# Fitting a minibinder to an ArsR family regulator

The surface this binder covers is a patch of aromatic and aliphatic side chains on the target's helices, bordered by charged groups, strands and loops. It belongs to an ArsR family transcriptional regulator from Rhodobacterales, and the 66-residue minibinder meets it mainly with its third helix.

Target sequence: MKNSEDPMDKIKQRHRVLAILRFLDRSPDYRTNIEVLSDWHAHLALSGSKDQLVQQCRALESVGFLKLSELGEVVILALTEAGYDVARGMVFNDLVERPGLECPY

Starting binder: MTVEEMLDFVKSKVKEFFGDDDDSLAERILSKAKEIFDNANMSEDDKFSLLKSYLTLVELIYEYRN

Backbone model:
Amino acid sequence: MKNSEDPMDKIKQRHRVLAILRFLDRSPDYRTNIEVLSDWHAHLALSGSKDQLVQQCRALESVGFLKLSELGEVVILALTEAGYDVARGMVFNDLVERPGLECPY
Amino acid sequence: MTVEEMLDFVKSKVKEFFGDDDDSLAERILSKAKEIFDNANMSEDDKFSLLKSYLTLVELIYEYRN
């Protein structure tokens, strides 16, 4: 028996990550929060748990694409210059789906 | 612009994009924002930033649908 990952789930997770970075890039101050991103993912039919969302944001922080901070119970996300480059498809990263013509966001 | 003026602006944008008779999206956003304001004890600047995030959400949903 092997632990296998659903290939479609991996694609969904890469799209969830791209949607995070694209949302931040399109935000006027390059900042948002977990609650807004959760709503955005739900609208795109990319829903997951808030724990999943936080873990994805922490992974993006660990590779330098965003900064995560806390204001009380609110988790704030801020896009970095490196994240900006990935969001716009100027730099490729395996965690992030490539923004393409078929990507509606 | 004040937080109250920004709240009104977000509400007006939802009505502009999605119609006066469909208040469910506007009400959910405003209710959620107020809940966060109360629970996080946010400064005025932080409240304004939250509302900018919701404005971005509204604009992107509209673009996605159109």
């Amino acid at each position: 028996m092997k632990n296998s990952e659903d290939p479609m789930d991996k694609i969904k997770q890469r799209h969830r990550v791209l949607a995070i970075l694209r949302f931040l890039d399109r935000s006027p101050d390059y900042r948002t929060n977990i609650e807004v991103l959760s709503d955005w993912h739900a609208h795109l039919a990319l829903s997951g748990s808030k724990d999943q969302l936080v873990q994805q944001c922490r992974a993006l922080e660990s590779v330098g694409f965003l900064k995560l901070s806390e204001l009380g119970e609110v988790v704030i996300l801020a896009l970095t210059e490196a994240g900006y480059d990935v969001a716009r498809g100027m730099v490729f990263n395996d965690l992030v789906e490539r923004p393409g013509l078929e990507c509606p966001y | 612009m004040t937080v109250e003026e920004m709240l009104d602006f977000v509400k007006s944008k939802v009505k502009e994009f999605f119609g006066d008779d469909d208040d469910s999206l506007a009400e959910r956003i405003l209710s959620k924002a107020k809940e966060i304001f109360d629970n996080a004890n946010m400064s005025e600047d932080d409240k304004f930033s939250l509302l900018k995030s919701y404005l971005t959400l509204v604009e992107l949903i509209y673009e996605y649908r159109n």

All structures and binding effects here are computed estimates, which experiments would have to confirm. Each design makes replacements in the template, the best binder so far. Target residues are marked as such, and all others are the binder's.

## The third helix and its neighbors

Ile61 rests against target Trp40 and His43, and Arg65 against the same histidine. Would Ile61 to Val with Arg65 to Ala be expected to raise or lower binding? Lower it, most likely. Val61 keeps both partners, but Ala65 has no steady contact, so reduced cover of the histidine may be the cost.

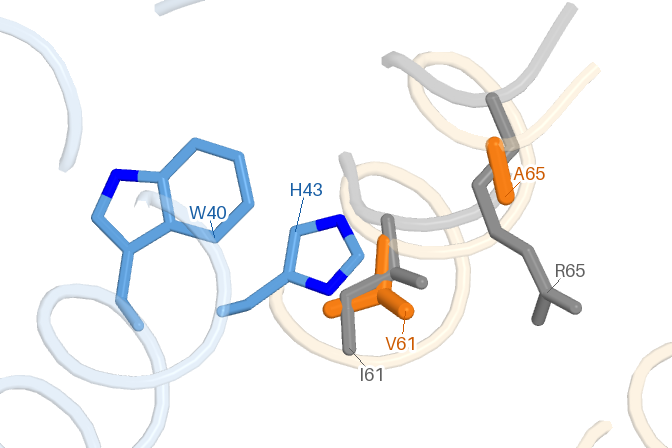
Ile61 to Val and Arg65 to Ala beside target Trp40 and His43, with old side chains gray, new ones orange and target residues blue. These views use one predicted model apiece and draw its polar contacts as dashes; some don't hold up in repeat predictions, and the text doesn't count them.

Leu60 touches target Phe23, Arg26 and Trp40, while Tyr64 touches target His43, Leu44 and Pro104. Does Leu60 to Lys with Tyr64 to Glu make the binder stickier? No, it is predicted to be less sticky. Lys60 keeps its neighbors and Glu64 hydrogen-bonds to target His43, but this largely nonpolar patch probably repays charged groups poorly for the water they shed.

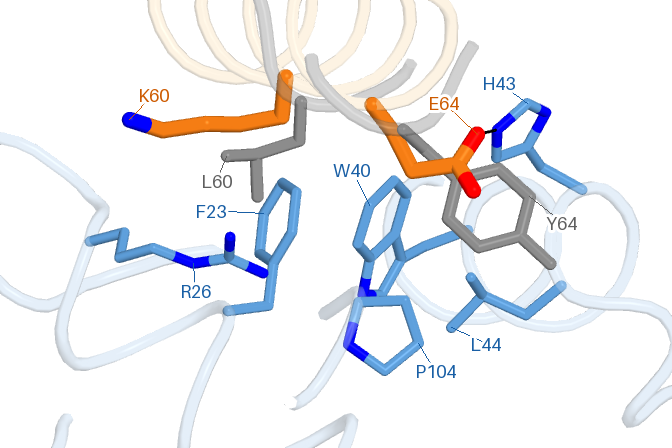
Leu60 to Lys and Tyr64 to Glu among target Phe23, Arg26, Trp40 and His43.

Ser53 hydrogen-bonds to the backbone of target Arg31 and touches target Thr32 and Val36. Glu63 forms a salt bridge with target Arg26. Is binding tighter or looser after Ser53 to Thr and Glu63 to Ser? Looser, as modelled. Thr53 bonds to target Asn33 instead, and the salt bridge disappears. Either change could be responsible.

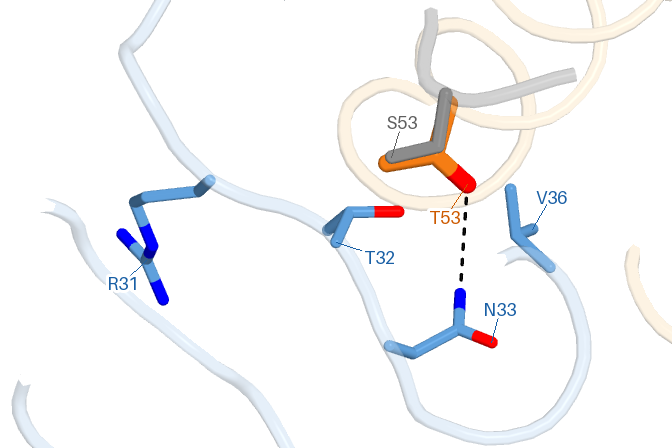
Ser53 to Thr near target Arg31, Thr32, Asn33 and Val36.

Ala40, in a loop, grazes target Leu71 and Val74, while Ile61 meets target Trp40 and His43. If you are considering ordering Ala40 to Lys with Ile61 to Thr, should you expect better or worse binding? Worse; predicted binding drops. Lys40 finds no steady partner, Thr61 loses the tryptophan and Glu63 loses its salt bridge, and these losses may add up.

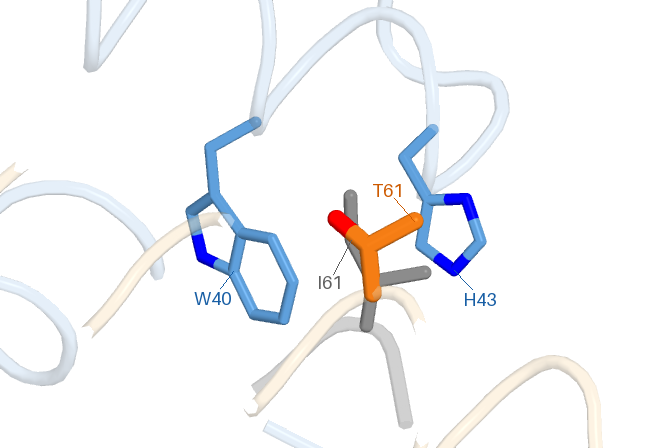
Ile61 to Thr beside target Trp40 and His43.

Ile36, on the second helix, leans on target Glu35. Would Ile36 to Asn, with Ile61 to Phe beside target Trp40 and His43, make a stronger or weaker candidate? Weaker, the prediction suggests. Asn36 touches target Val74 and Phe61 adds target Asp39, but Tyr64 and Arg65 lose target His43. The larger ring may displace its neighbors.

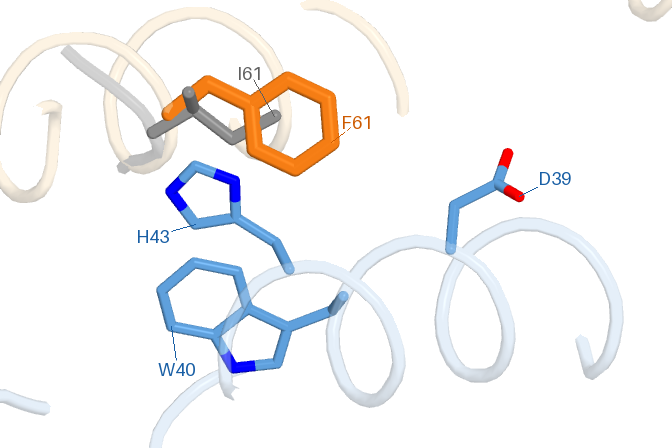
Ile61 to Phe beside target Asp39, Trp40 and His43.

## The middle of the helical face

Leu57 sits among target Phe23, Val36, Asp39 and Trp40, and Asp46 touches target Leu71. Should Asp46 to Phe with Leu57 to Met bind worse than the template? Yes, it is predicted to be far worse. No reliable bound arrangement emerges, so there are no new contacts to explain the drop.

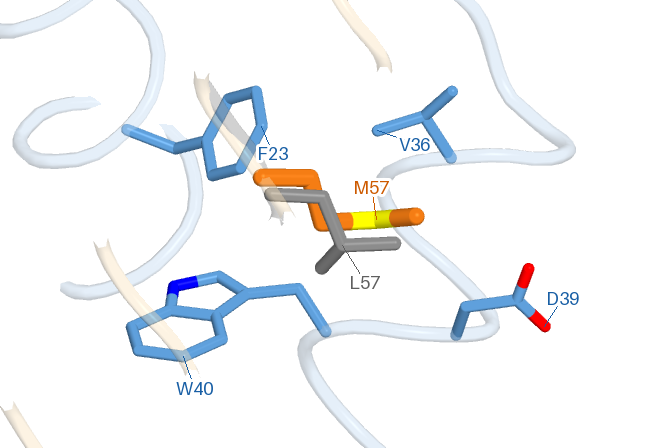
Leu57 to Met, laid onto the earlier design's pose, among target Phe23, Val36, Asp39 and Trp40.

Take Leu57 to Ile in that same pocket, with Ile36 to Val next to target Glu35. Would the pair raise or lower predicted binding? Lower it sharply, most likely. Again the binder cannot be placed with confidence. Both designs replace Leu57, hinting that leucine's shape matters beyond its greasiness, though neither isolates it.

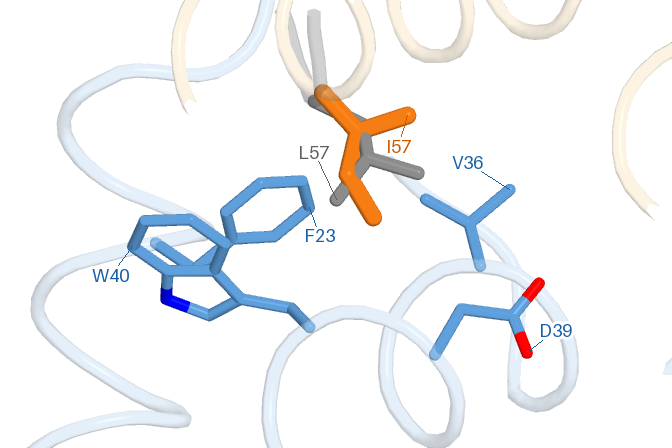
Leu57 to Ile among target Phe23, Val36, Asp39 and Trp40.

Asp21, in a loop, and Leu25, on the second helix, have no lasting target contact, while Ser53 bonds to target Arg31. Do Asp21 to Arg, Leu25 to Phe and Ser53 to Gly make the binder stickier? No, less sticky in the model. Arg21 and Phe25 find no partner, and Gly53 gives up the hydrogen bond. Tyr54 gains one to target Asp39, while Arg65 leaves target His43. These mixed changes single out no cause.

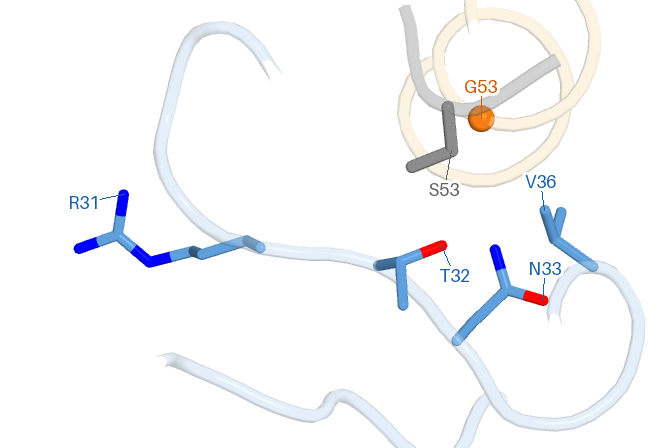
Ser53 to Gly near target Arg31, Thr32, Asn33 and Val36.

## The charged rim and the strands

Leu50 just brushes target Asn33, and Glu63 pairs with target Arg26. Tighter or looser after Leu50 to Ala and Glu63 to Leu? Looser, by prediction. Ala50 still brushes the asparagine, but Leu63 has no steady contact. The lost charge pair is a plausible cause, as it is with Ser63.

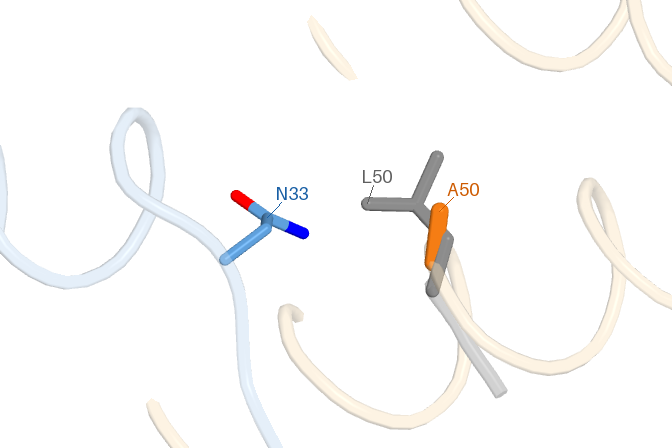
Leu50 to Ala beside target Asn33.

Lys32, on the second helix, forms a salt bridge with target Glu35, and Lys52 skims target Asp29. Before ordering Lys32 to Arg with Lys52 to Glu, would you expect better or worse binding? Neither; the prediction is about the same. Arg32 pairs with target Glu35 and Asp39, and Glu52 touches target Pro28, but repulsion between the arginine and target Lys50 may cancel the gains. The starting binder remains the template.

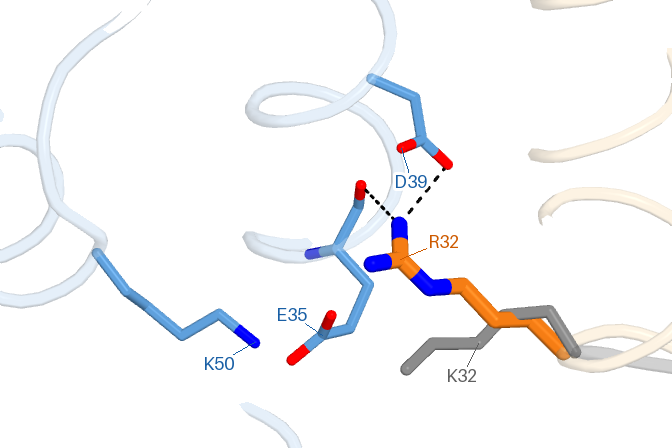
Lys32 to Arg near target Glu35, Asp39 and Lys50.

Asp46 lies against target Leu71, and Ser53 bonds to target Arg31. Would Asp46 to Gln with Ser53 to Gly be a stronger or weaker candidate? Stronger, it seems from the prediction, and this becomes the template. Gln46 hydrogen-bonds to the backbone of target Leu71 and touches target Val74. Leu50 gains target Glu35 and Val74, and Tyr54 bonds to target Asp39. Glutamine's reach may secure the strand while glycine lets the helix settle, although Gly53 also appears in an earlier, weaker design.

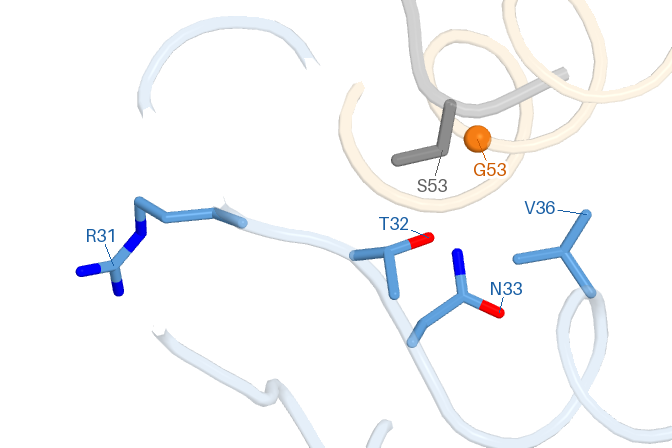
Ser53 to Gly facing target Arg31, Thr32, Asn33 and Val36.

## The end of the third helix

Ile61 now touches target His43, and Tyr64 touches target Leu44 and Pro104. Should Ile61 to Met with Tyr64 to Val bind worse? No, predicted binding is about the same, so the template stays. Met61 keeps the histidine and Val64 shifts to target Trp40, perhaps an even trade of nonpolar contacts.

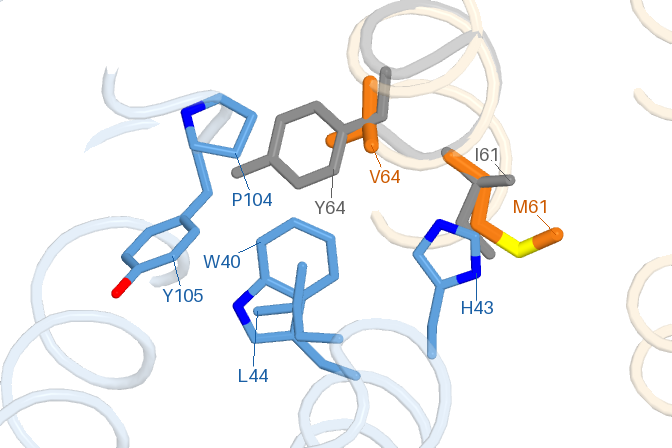
Tyr64 to Val and Ile61 to Met near target Trp40, His43, Leu44 and Pro104.

Ser49 makes a backbone hydrogen bond with target Asn33, and Tyr64 still meets target Leu44 and Pro104. Would Ser49 to Glu with Tyr64 to Leu be expected to raise or lower binding? Raise it, most likely, and both are carried forward. Glu49 keeps the bond and adds target Ile76, while Leu64 nestles against target Trp40 and Tyr105. This packing may outweigh the loss of Lys52's salt bridge to target Asp29.

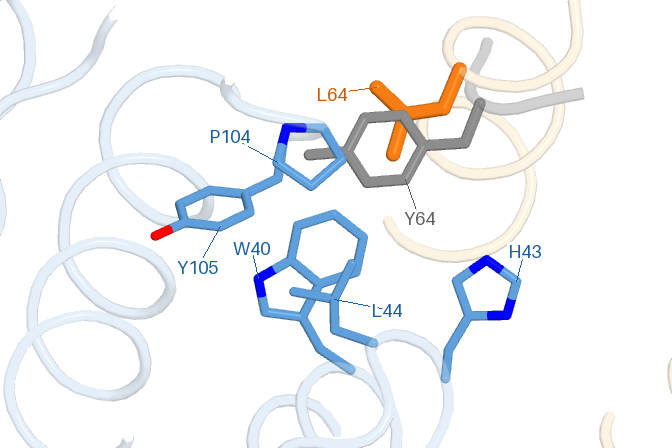
Tyr64 to Leu near target Trp40, Leu44, Pro104 and Tyr105.

Neither Asp21 nor Arg65 steadily touches the target in this template. Does Asp21 to Arg with Arg65 to Ser make it stickier? No, it is modelled as about equally sticky, and neither is kept. The new side chains also lack partners, which probably explains the indifference.

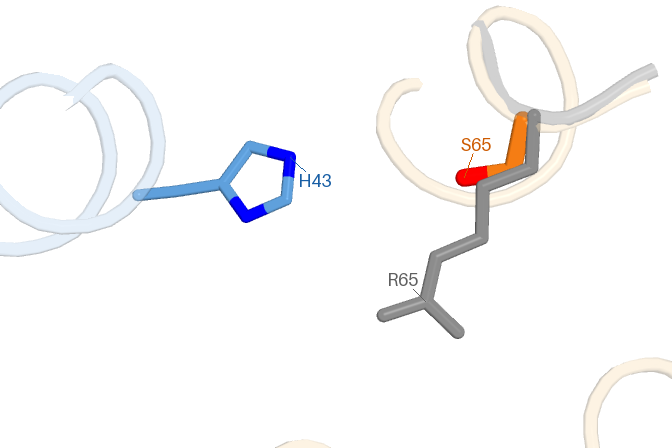
Arg65 to Ser near target His43.

## Along the full binding helix

Leu50 contacts target Asn33, Glu35 and Val74, and Leu57 contacts target Phe23, Val36 and Trp40. Tighter or looser after Leu50 to Phe and Leu57 to Gln? Far looser, as computed. Gln57 bonds to the backbone of target Val36, but a polar amide probably suits this pocket poorly. The hold on the strands also frays: Phe50 and Gln46 lose target Val74, and Glu49 loses target Asn33 and Ile76.

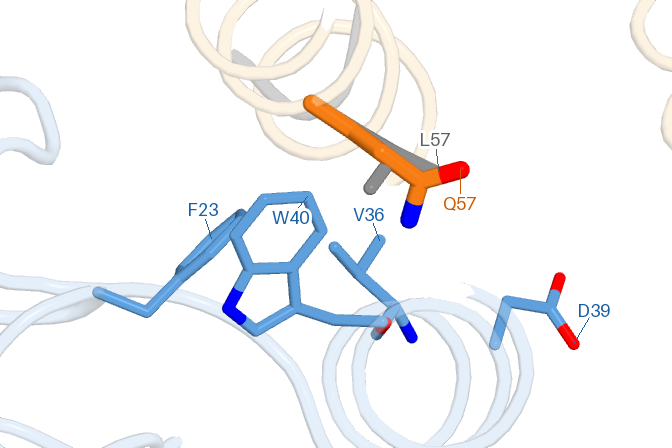
Leu57 to Gln among target Phe23, Val36, Asp39 and Trp40.

Gln46 bonds to the backbone of target Leu71, and Gly53 lightly meets target Phe23, Thr32, Asn33 and Val36. If you order Gln46 to Met with Gly53 to Thr, should it bind better or worse? Much worse, by prediction. Met46 keeps the packing but loses the hydrogen bond. Thr53 bonds to target Asn33 while Glu49 loses its contacts, suggesting that added bulk nudges the helix out of place.

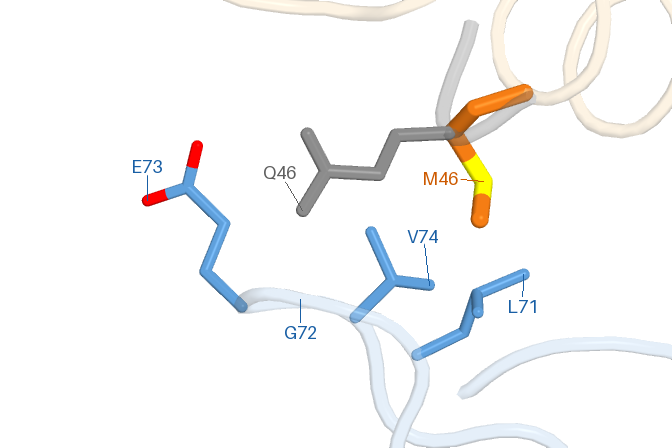
Gln46 to Met beside target Leu71, Gly72, Glu73 and Val74.

Leu25 has no steady partner, Leu60 touches target Phe23, Arg26 and Trp40, and Ile61 touches target His43. Would Leu25 to Phe, Leu60 to Val and Ile61 to Val make a stronger or weaker candidate? Stronger in the model, and all three are kept. The valines retain those partners, and Phe25 grazes target His43. Thr56 gains target Pro28 and Leu57 regains target Asp39, although Lys32 loses its salt bridge. Smaller side chains may seat this helix better, but Phe25 and Val61 each appear in weaker designs too, so context probably matters.

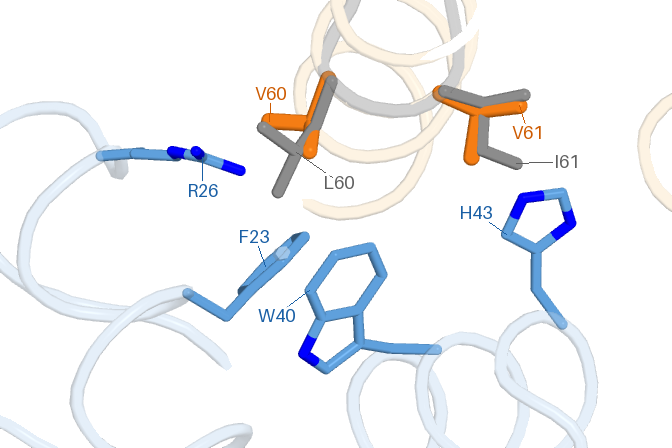
Leu60 to Val and Ile61 to Val near target Phe23, Arg26, Trp40 and His43.

## The whole interface

This last design is the best overall, with a confidently modelled interface and far better predicted binding than the start.

Final binder: MTVEEMLDFVKSKVKEFFGDDDDSFAERILSKAKEIFDNANMSEDQKFELLKGYLTLVEVVYELRN

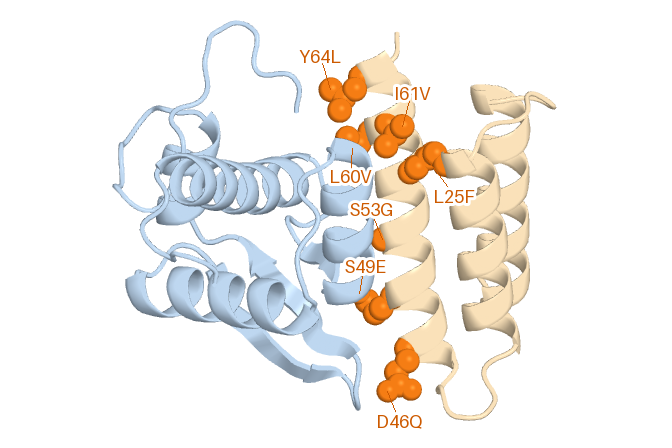
The final complex, with the target pale blue, the binder pale orange and side chains that differ from the start as orange spheres.

The predictions favor a third helix with an aliphatic stripe: Leu57 among target Phe23, Val36 and Trp40, compact valines at 60 and 61, and Leu64 against target Trp40 and Tyr105. Toward the strands, they favor Gln46 bonding to the backbone of target Leu71, Glu49 and Leu50 reaching target Ile76 and Val74, and, alongside Gln46, glycine at 53. Tyr54 adds hydrogen bonds to target Glu35 and Asp39, and Thr56 covers target Phe23, Ser27 and Pro28.

They disfavor designs that replace Leu57, put threonine at 53, place charges at 60 and 64, or, in the starting binder, remove Glu63. Because every design changes several residues, these preferences are best supported in the combinations described.